Mutating an antibody Fv against a Flavobacteriaceae four helix bundle protein

The target was a four helix bundle protein from Flavobacteriaceae, or possibly one domain of it: MLTSGQIAQLNLWIEDTYGSPERLIQRLNELIYMLHYLEEEVFTQHEIQGAVETLKGLGRVLNWCGTEL

The starting antibody Fv was: VH: EVKLVESGGGLVAPGGSLKLSCAASGFTLSNSIMSWVRQTPEKRLEWVAYIIVGVNLTYYPDTVKGRFTISRDNAKNTLYLQMSSLKSEDTAIYYCIRLTGSARYWGQGTTLTVSS VL: DVLMTQTPLSLPVSLGDQASISCRSSQTLVSSFGFTFLEWYLQKPGQSPKLLIYRVSNRASGVPDRFSGSGSGTDFTLKISRVEAEDLGVYYCFQNQPYTWTFGGGTKLEIK

The site was a mostly helical surface between target Gln26 and Lys56. It included Tyr33, Met34, His36 and Tyr37, followed by an acidic loop carrying Glu39 and Glu40, then a helical stretch with Gln49 and Val52. Residues are numbered sequentially along each chain, not by an antibody scheme. All structures and binding outcomes here were computed, with no measured affinities behind them.

Carrying light-chain Phe33→Trp, the binder was essentially unchanged in predicted binding from the start. Neither version could be placed reliably on the target, so there were no contacts to interpret. The starting sequence remained the working design.

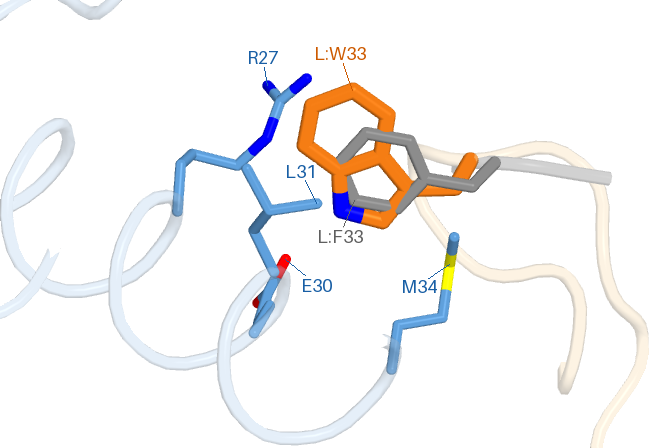
Light-chain Phe33→Trp, with the old side chain in gray, the new one in orange, and target Arg27, Glu30, Leu31 and Met34 in blue. Here and below, any dashes link polar atoms that lie close in one sampled model; the text follows the consensus of the predictions, so the two can differ.

The mutant with heavy-chain Gly54→Glu and light-chain Pro98→Met was predicted to outbind the working design. A well-defined complex now emerged. In CDR-H2, Glu54 hydrogen-bonded to target His36, lay against Val52 and made a backbone hydrogen bond with Lys56. In CDR-L3, Met98 rested on target Asn29, Glu30 and Tyr33. Longer side chains may have supplied missing reach, though replacing glycine and proline also changes loop flexibility. Their contributions could not be separated, and both were kept.

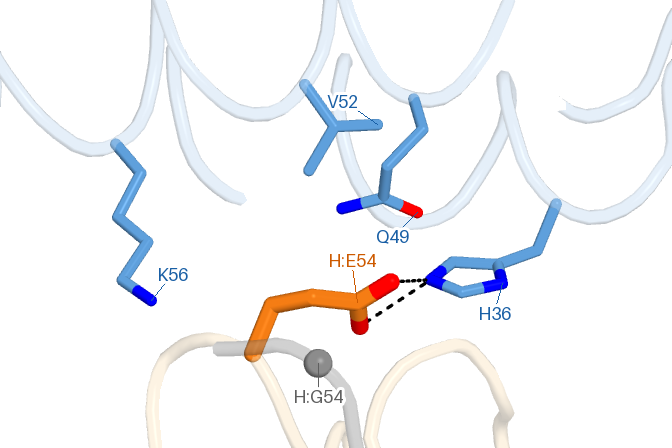
Heavy-chain Gly54→Glu with target His36, Gln49, Val52 and Lys56.

Introduced into the working design, light-chain Phe37→Val produced no net change in modelled binding. This CDR-L1 phenylalanine had touched target Tyr33 and Tyr37, whereas valine reached only Tyr37. That tyrosine lost contact with heavy-chain Ile33 and Arg104 but gained packing and a backbone hydrogen bond from light-chain Asn96. The shifts may have cancelled out, and valine was not adopted.

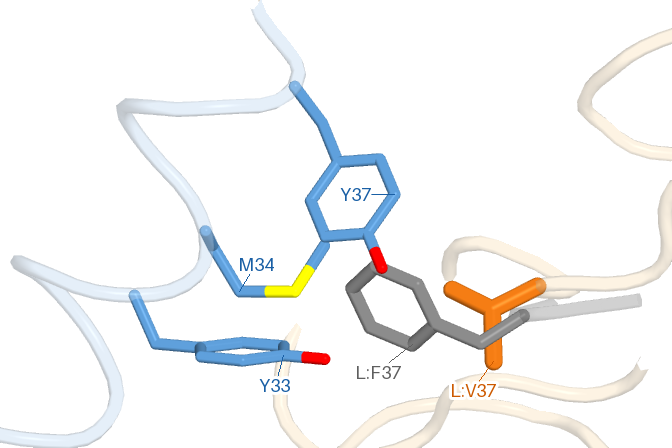
Light-chain Phe37→Val with target Tyr33, Met34 and Tyr37.

Adding light-chain Phe37→Trp was expected to make binding tighter. Tryptophan held on to target Tyr33 and Tyr37 and also reached Met34, while heavy-chain Thr100 gained a hydrogen bond to target Glu40. The larger ring probably covered this hydrophobic patch more fully. Trp37 joined the working design.

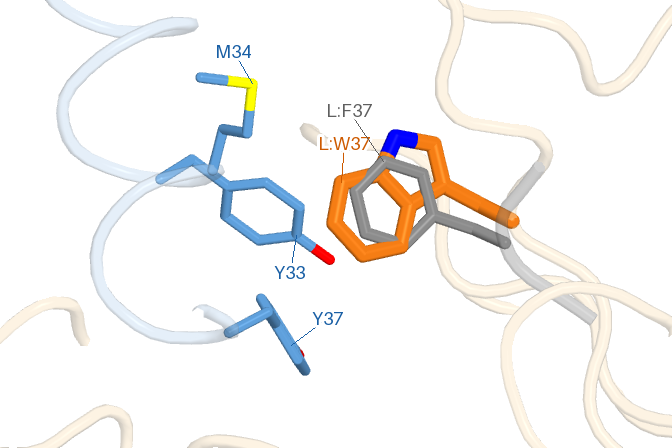
Light-chain Phe37→Trp with target Tyr33, Met34 and Tyr37.

Predicted binding after heavy-chain Tyr50→Arg and light-chain Tyr54→Phe was much weaker. Heavy-chain Tyr50 had leaned on target Tyr33, and light-chain Tyr54, a framework residue, had hydrogen-bonded to target Glu39. The mutant had no dependable placement and was dropped. Putting a charge by the aromatic patch or removing the bonding hydroxyl could each have hurt.

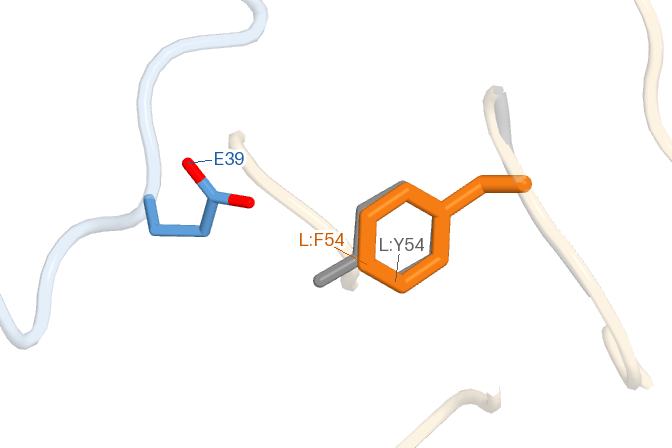
Light-chain Tyr54→Phe, laid onto the earlier design's pose, with target Glu39.

Versus the working design, the mutant with heavy-chain Leu99→Trp and light-chain Asn96→Tyr was predicted to be the weaker binder. Trp99 still touched target Tyr37, and Tyr96 kept the backbone hydrogen bond to target Tyr33 while adding contact with Tyr37. However, heavy-chain Gly101 lost its backbone-to-backbone hydrogen bond with target His36. The added bulk may have nudged CDR-H3 out of position, and neither mutation was kept.

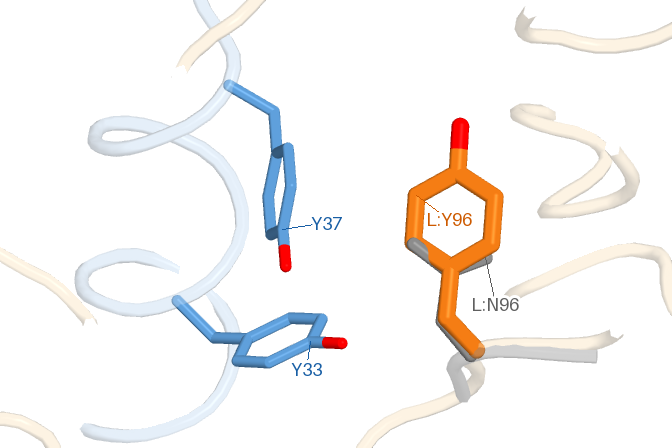
Light-chain Asn96→Tyr with target Tyr33 and Tyr37.

Carrying heavy-chain Leu99→Val, the binder was about unchanged in computed binding. Valine met target Tyr37 as leucine had, suggesting that a smaller aliphatic side chain sufficed but offered nothing extra. Leu99 stayed.

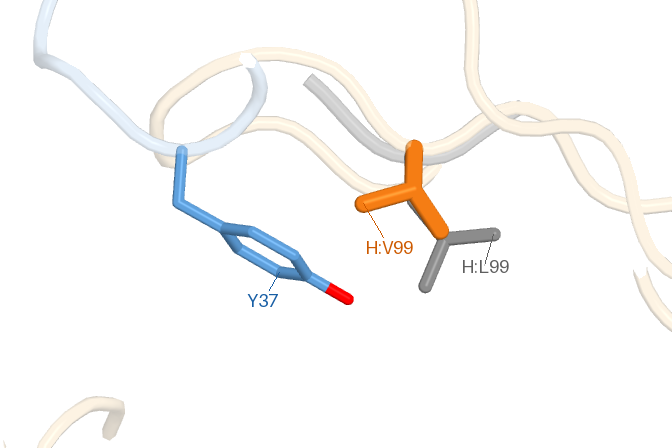
Heavy-chain Leu99→Val with target Tyr37.

The binder with heavy-chain Tyr50→Phe and Glu54→Phe underperformed the working design in the predictions. Phe50 retained contact with target Tyr33. In the working design, Glu54 formed a salt bridge with target Lys56, despite lying near the like-charged Glu53. Phe54 lay against target Val52, Glu53 and Lys56 and kept the backbone hydrogen bond, but could not pair charges. The salt bridge from light-chain Arg55 to target Glu39 also disappeared. These losses plausibly outweighed the new packing, although the missing Tyr50 hydroxyl could have mattered too. The pair was discarded.

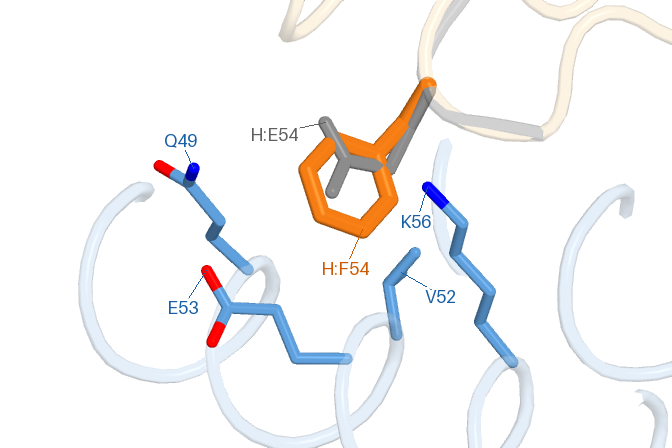
Heavy-chain Glu54→Phe with target Gln49, Val52, Glu53 and Lys56.

Introduced together, heavy-chain Asn31→Gln and light-chain Met98→Val produced a large loss in predicted binding. Asn31 had touched target Gln49, and Met98 had stretched across target Asn29, Glu30 and Tyr33. Short, branched valine may have been unable to span that surface, but the modelled complex was too uncertain to assign blame. Neither change went forward.

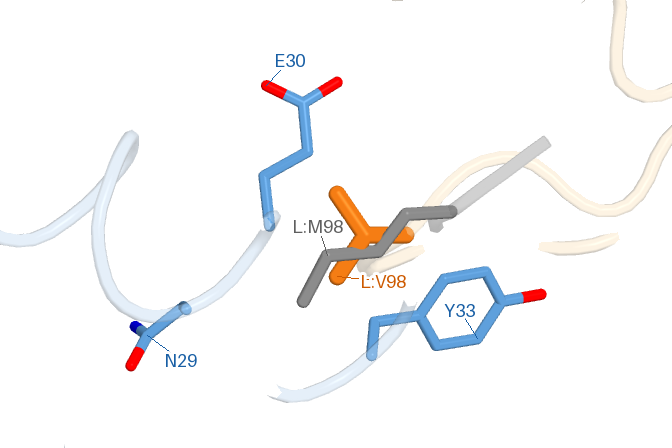
Light-chain Met98→Val with target Asn29, Glu30 and Tyr33.

Adding heavy-chain Ser32→Pro and light-chain Asn96→Leu was expected to make binding far weaker. Ser32 had only grazed target His36, and Asn96 had made a backbone hydrogen bond with target Tyr33. Such modest contacts hardly explained why the mutant lacked a clear binding mode. Proline may have distorted CDR-H1, or asparagine may have helped shape CDR-L3. The working design stood.

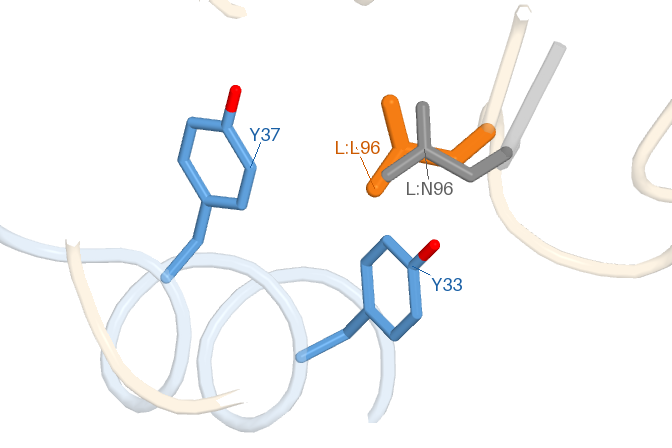
Light-chain Asn96→Leu with target Tyr33 and Tyr37.

Modelled binding after light-chain Tyr99→Leu was weaker. Tyrosine had made only glancing contact with target Gln26 and Glu30, while leucine made no consistent contact. Across the interface, heavy-chain Thr100 lost its hydrogen bond to target Glu40. The tyrosine perhaps helped seat the Fv at this polar edge, and it was retained.

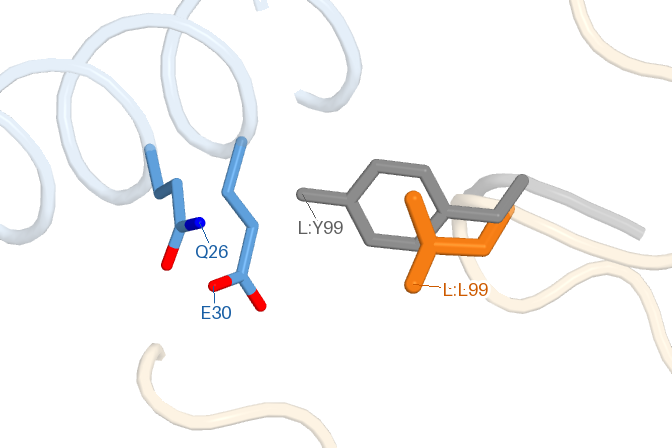
Light-chain Tyr99→Leu with target Gln26 and Glu30.

Versus the working design, the mutant with heavy-chain Ile52→Thr and Leu99→Tyr was computed to be a much weaker binder. Ile52 and Leu99 had sat against target Tyr33 and Tyr37 respectively, and the mutant found no convincing orientation. Threonine may have weakened a hydrophobic contact, and tyrosine may have crowded position 99, as suspected for tryptophan. Both were set aside.

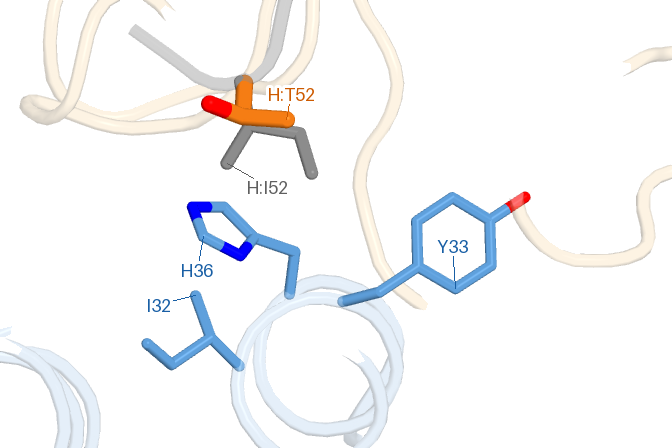
Heavy-chain Ile52→Thr, laid onto the earlier design's pose, with target Ile32, Tyr33 and His36.

Carrying heavy-chain Arg104→Glu and light-chain Phe35→Tyr, the binder was impaired in predicted binding. Tyr35 preserved the contact with target Met34, but Glu104 gave up arginine's packing against target Tyr37. The hydrogen bonds from heavy-chain Thr100 to target Glu40 and from heavy-chain Gly101 to target His36 also went. Since the losses clustered in CDR-H3, the charge reversal was the likelier cause, though it was not tested alone. The mutant was dropped.

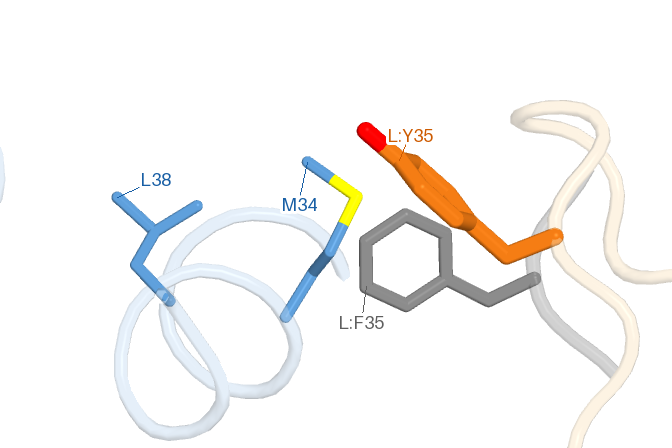
Light-chain Phe35→Tyr with target Met34 and Leu38.

The binder with heavy-chain Ile33→Thr and light-chain Phe33→Ile was predicted to underperform the working design by a wide margin. Heavy-chain Ile33 had nestled against target Tyr33, His36 and Tyr37, while light-chain Phe33 had covered target Arg27, Glu30, Leu31 and Met34. Both replacements offered less nonpolar surface, which may be why no trustworthy complex was obtained. Neither was kept.

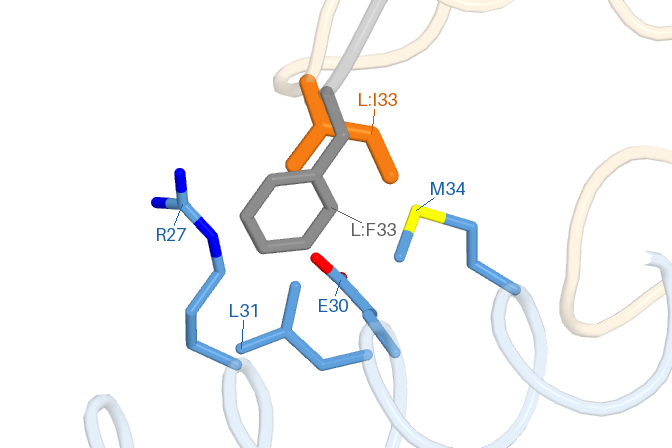
Light-chain Phe33→Ile with target Arg27, Glu30, Leu31 and Met34.

Introduced into the working design, heavy-chain Leu57→His and Gly101→Asn produced a large loss in computed binding. Leu57 had touched target Asn29, and Gly101 had bonded backbone to backbone with target His36. A side chain at 101 may have obstructed that close approach, but the mutant's placement was unresolved and histidine could have contributed. The original residues stayed.

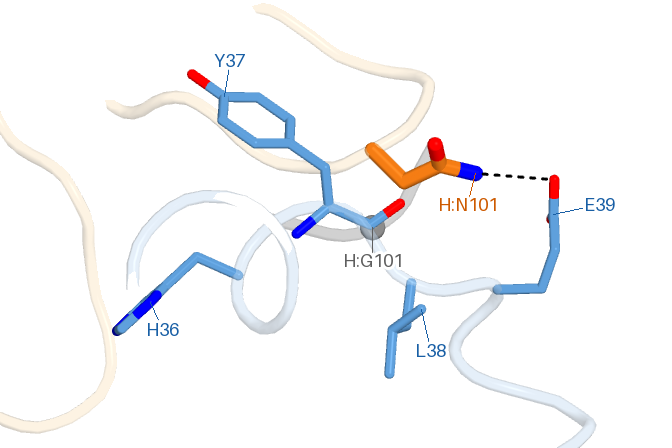
Heavy-chain Gly101→Asn with target His36, Tyr37, Leu38 and Glu39.

Adding heavy-chain Asn31→Leu and Thr100→Arg was expected to make binding far tighter. Where Asn31 had met only target Gln49, leucine settled among His36, Gln45, Ile48, Gln49 and Val52, apparently filling a partly hydrophobic groove between helices. Arg100 replaced threonine's hydrogen bond to target Glu40 with packing and a salt bridge, a natural match for the acidic loop. Either or both could have driven the gain, and both were kept.

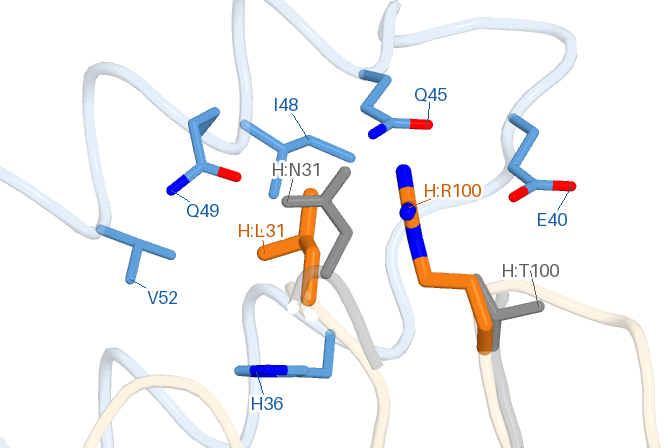
Heavy-chain Asn31→Leu and Thr100→Arg with target His36, Glu40, Gln45, Ile48, Gln49 and Val52.

That mutant was the best design overall: VH: EVKLVESGGGLVAPGGSLKLSCAASGFTLSLSIMSWVRQTPEKRLEWVAYIIVEVNLTYYPDTVKGRFTISRDNAKNTLYLQMSSLKSEDTAIYYCIRLRGSARYWGQGTTLTVSS VL: DVLMTQTPLSLPVSLGDQASISCRSSQTLVSSFGFTWLEWYLQKPGQSPKLLIYRVSNRASGVPDRFSGSGSGTDFTLKISRVEAEDLGVYYCFQNQMYTWTFGGGTKLEIK

It carried heavy-chain Asn31→Leu, Gly54→Glu and Thr100→Arg, plus light-chain Phe37→Trp and Pro98→Met. Its interface was modelled with confidence, and its predicted binding was far better than that of the start.

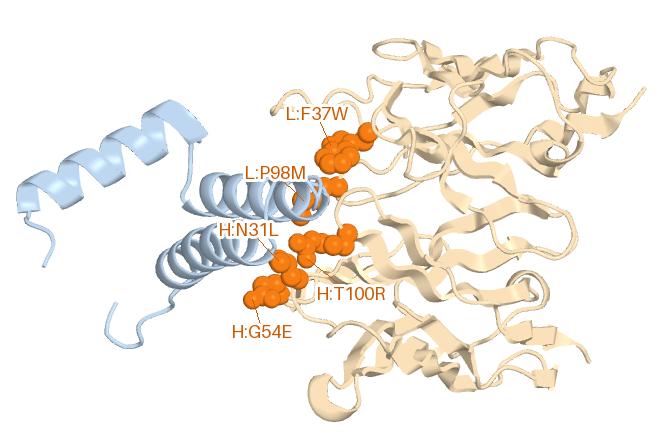
The whole final complex, with the target in pale blue, the binder in pale orange and the side chains that differ from the start as orange spheres.

For this target, the predictions favored hydrophobic and aromatic cover over Tyr33, Met34 and Tyr37. That came from light-chain Phe33, Phe35, Trp37, Met98 and Trp101, and from heavy-chain Ile33, Tyr50, Ile52 and a modest aliphatic residue at 99. Heavy-chain Leu31 extended the packing toward target Ile48 and Val52. Around that core they favored complementary polar groups: heavy-chain Arg100 for target Glu40, light-chain Tyr54 and Arg55 for target Glu39, heavy-chain Glu54 for target Lys56, and light-chain Tyr99, which hydrogen-bonded to target Gln26 and Glu30 in the final model.

The predictions disfavored leucine at light-chain 99. The other cautions came from paired mutations and were less certain: avoid large rings at heavy-chain 99, an acid at heavy-chain 104, loss of the partners for target Glu39 and Lys56, smaller or more polar residues at the core positions light-chain 33 and 98 and heavy-chain 33 and 52, and anything that pulls heavy-chain Gly101 away from the backbone of target His36.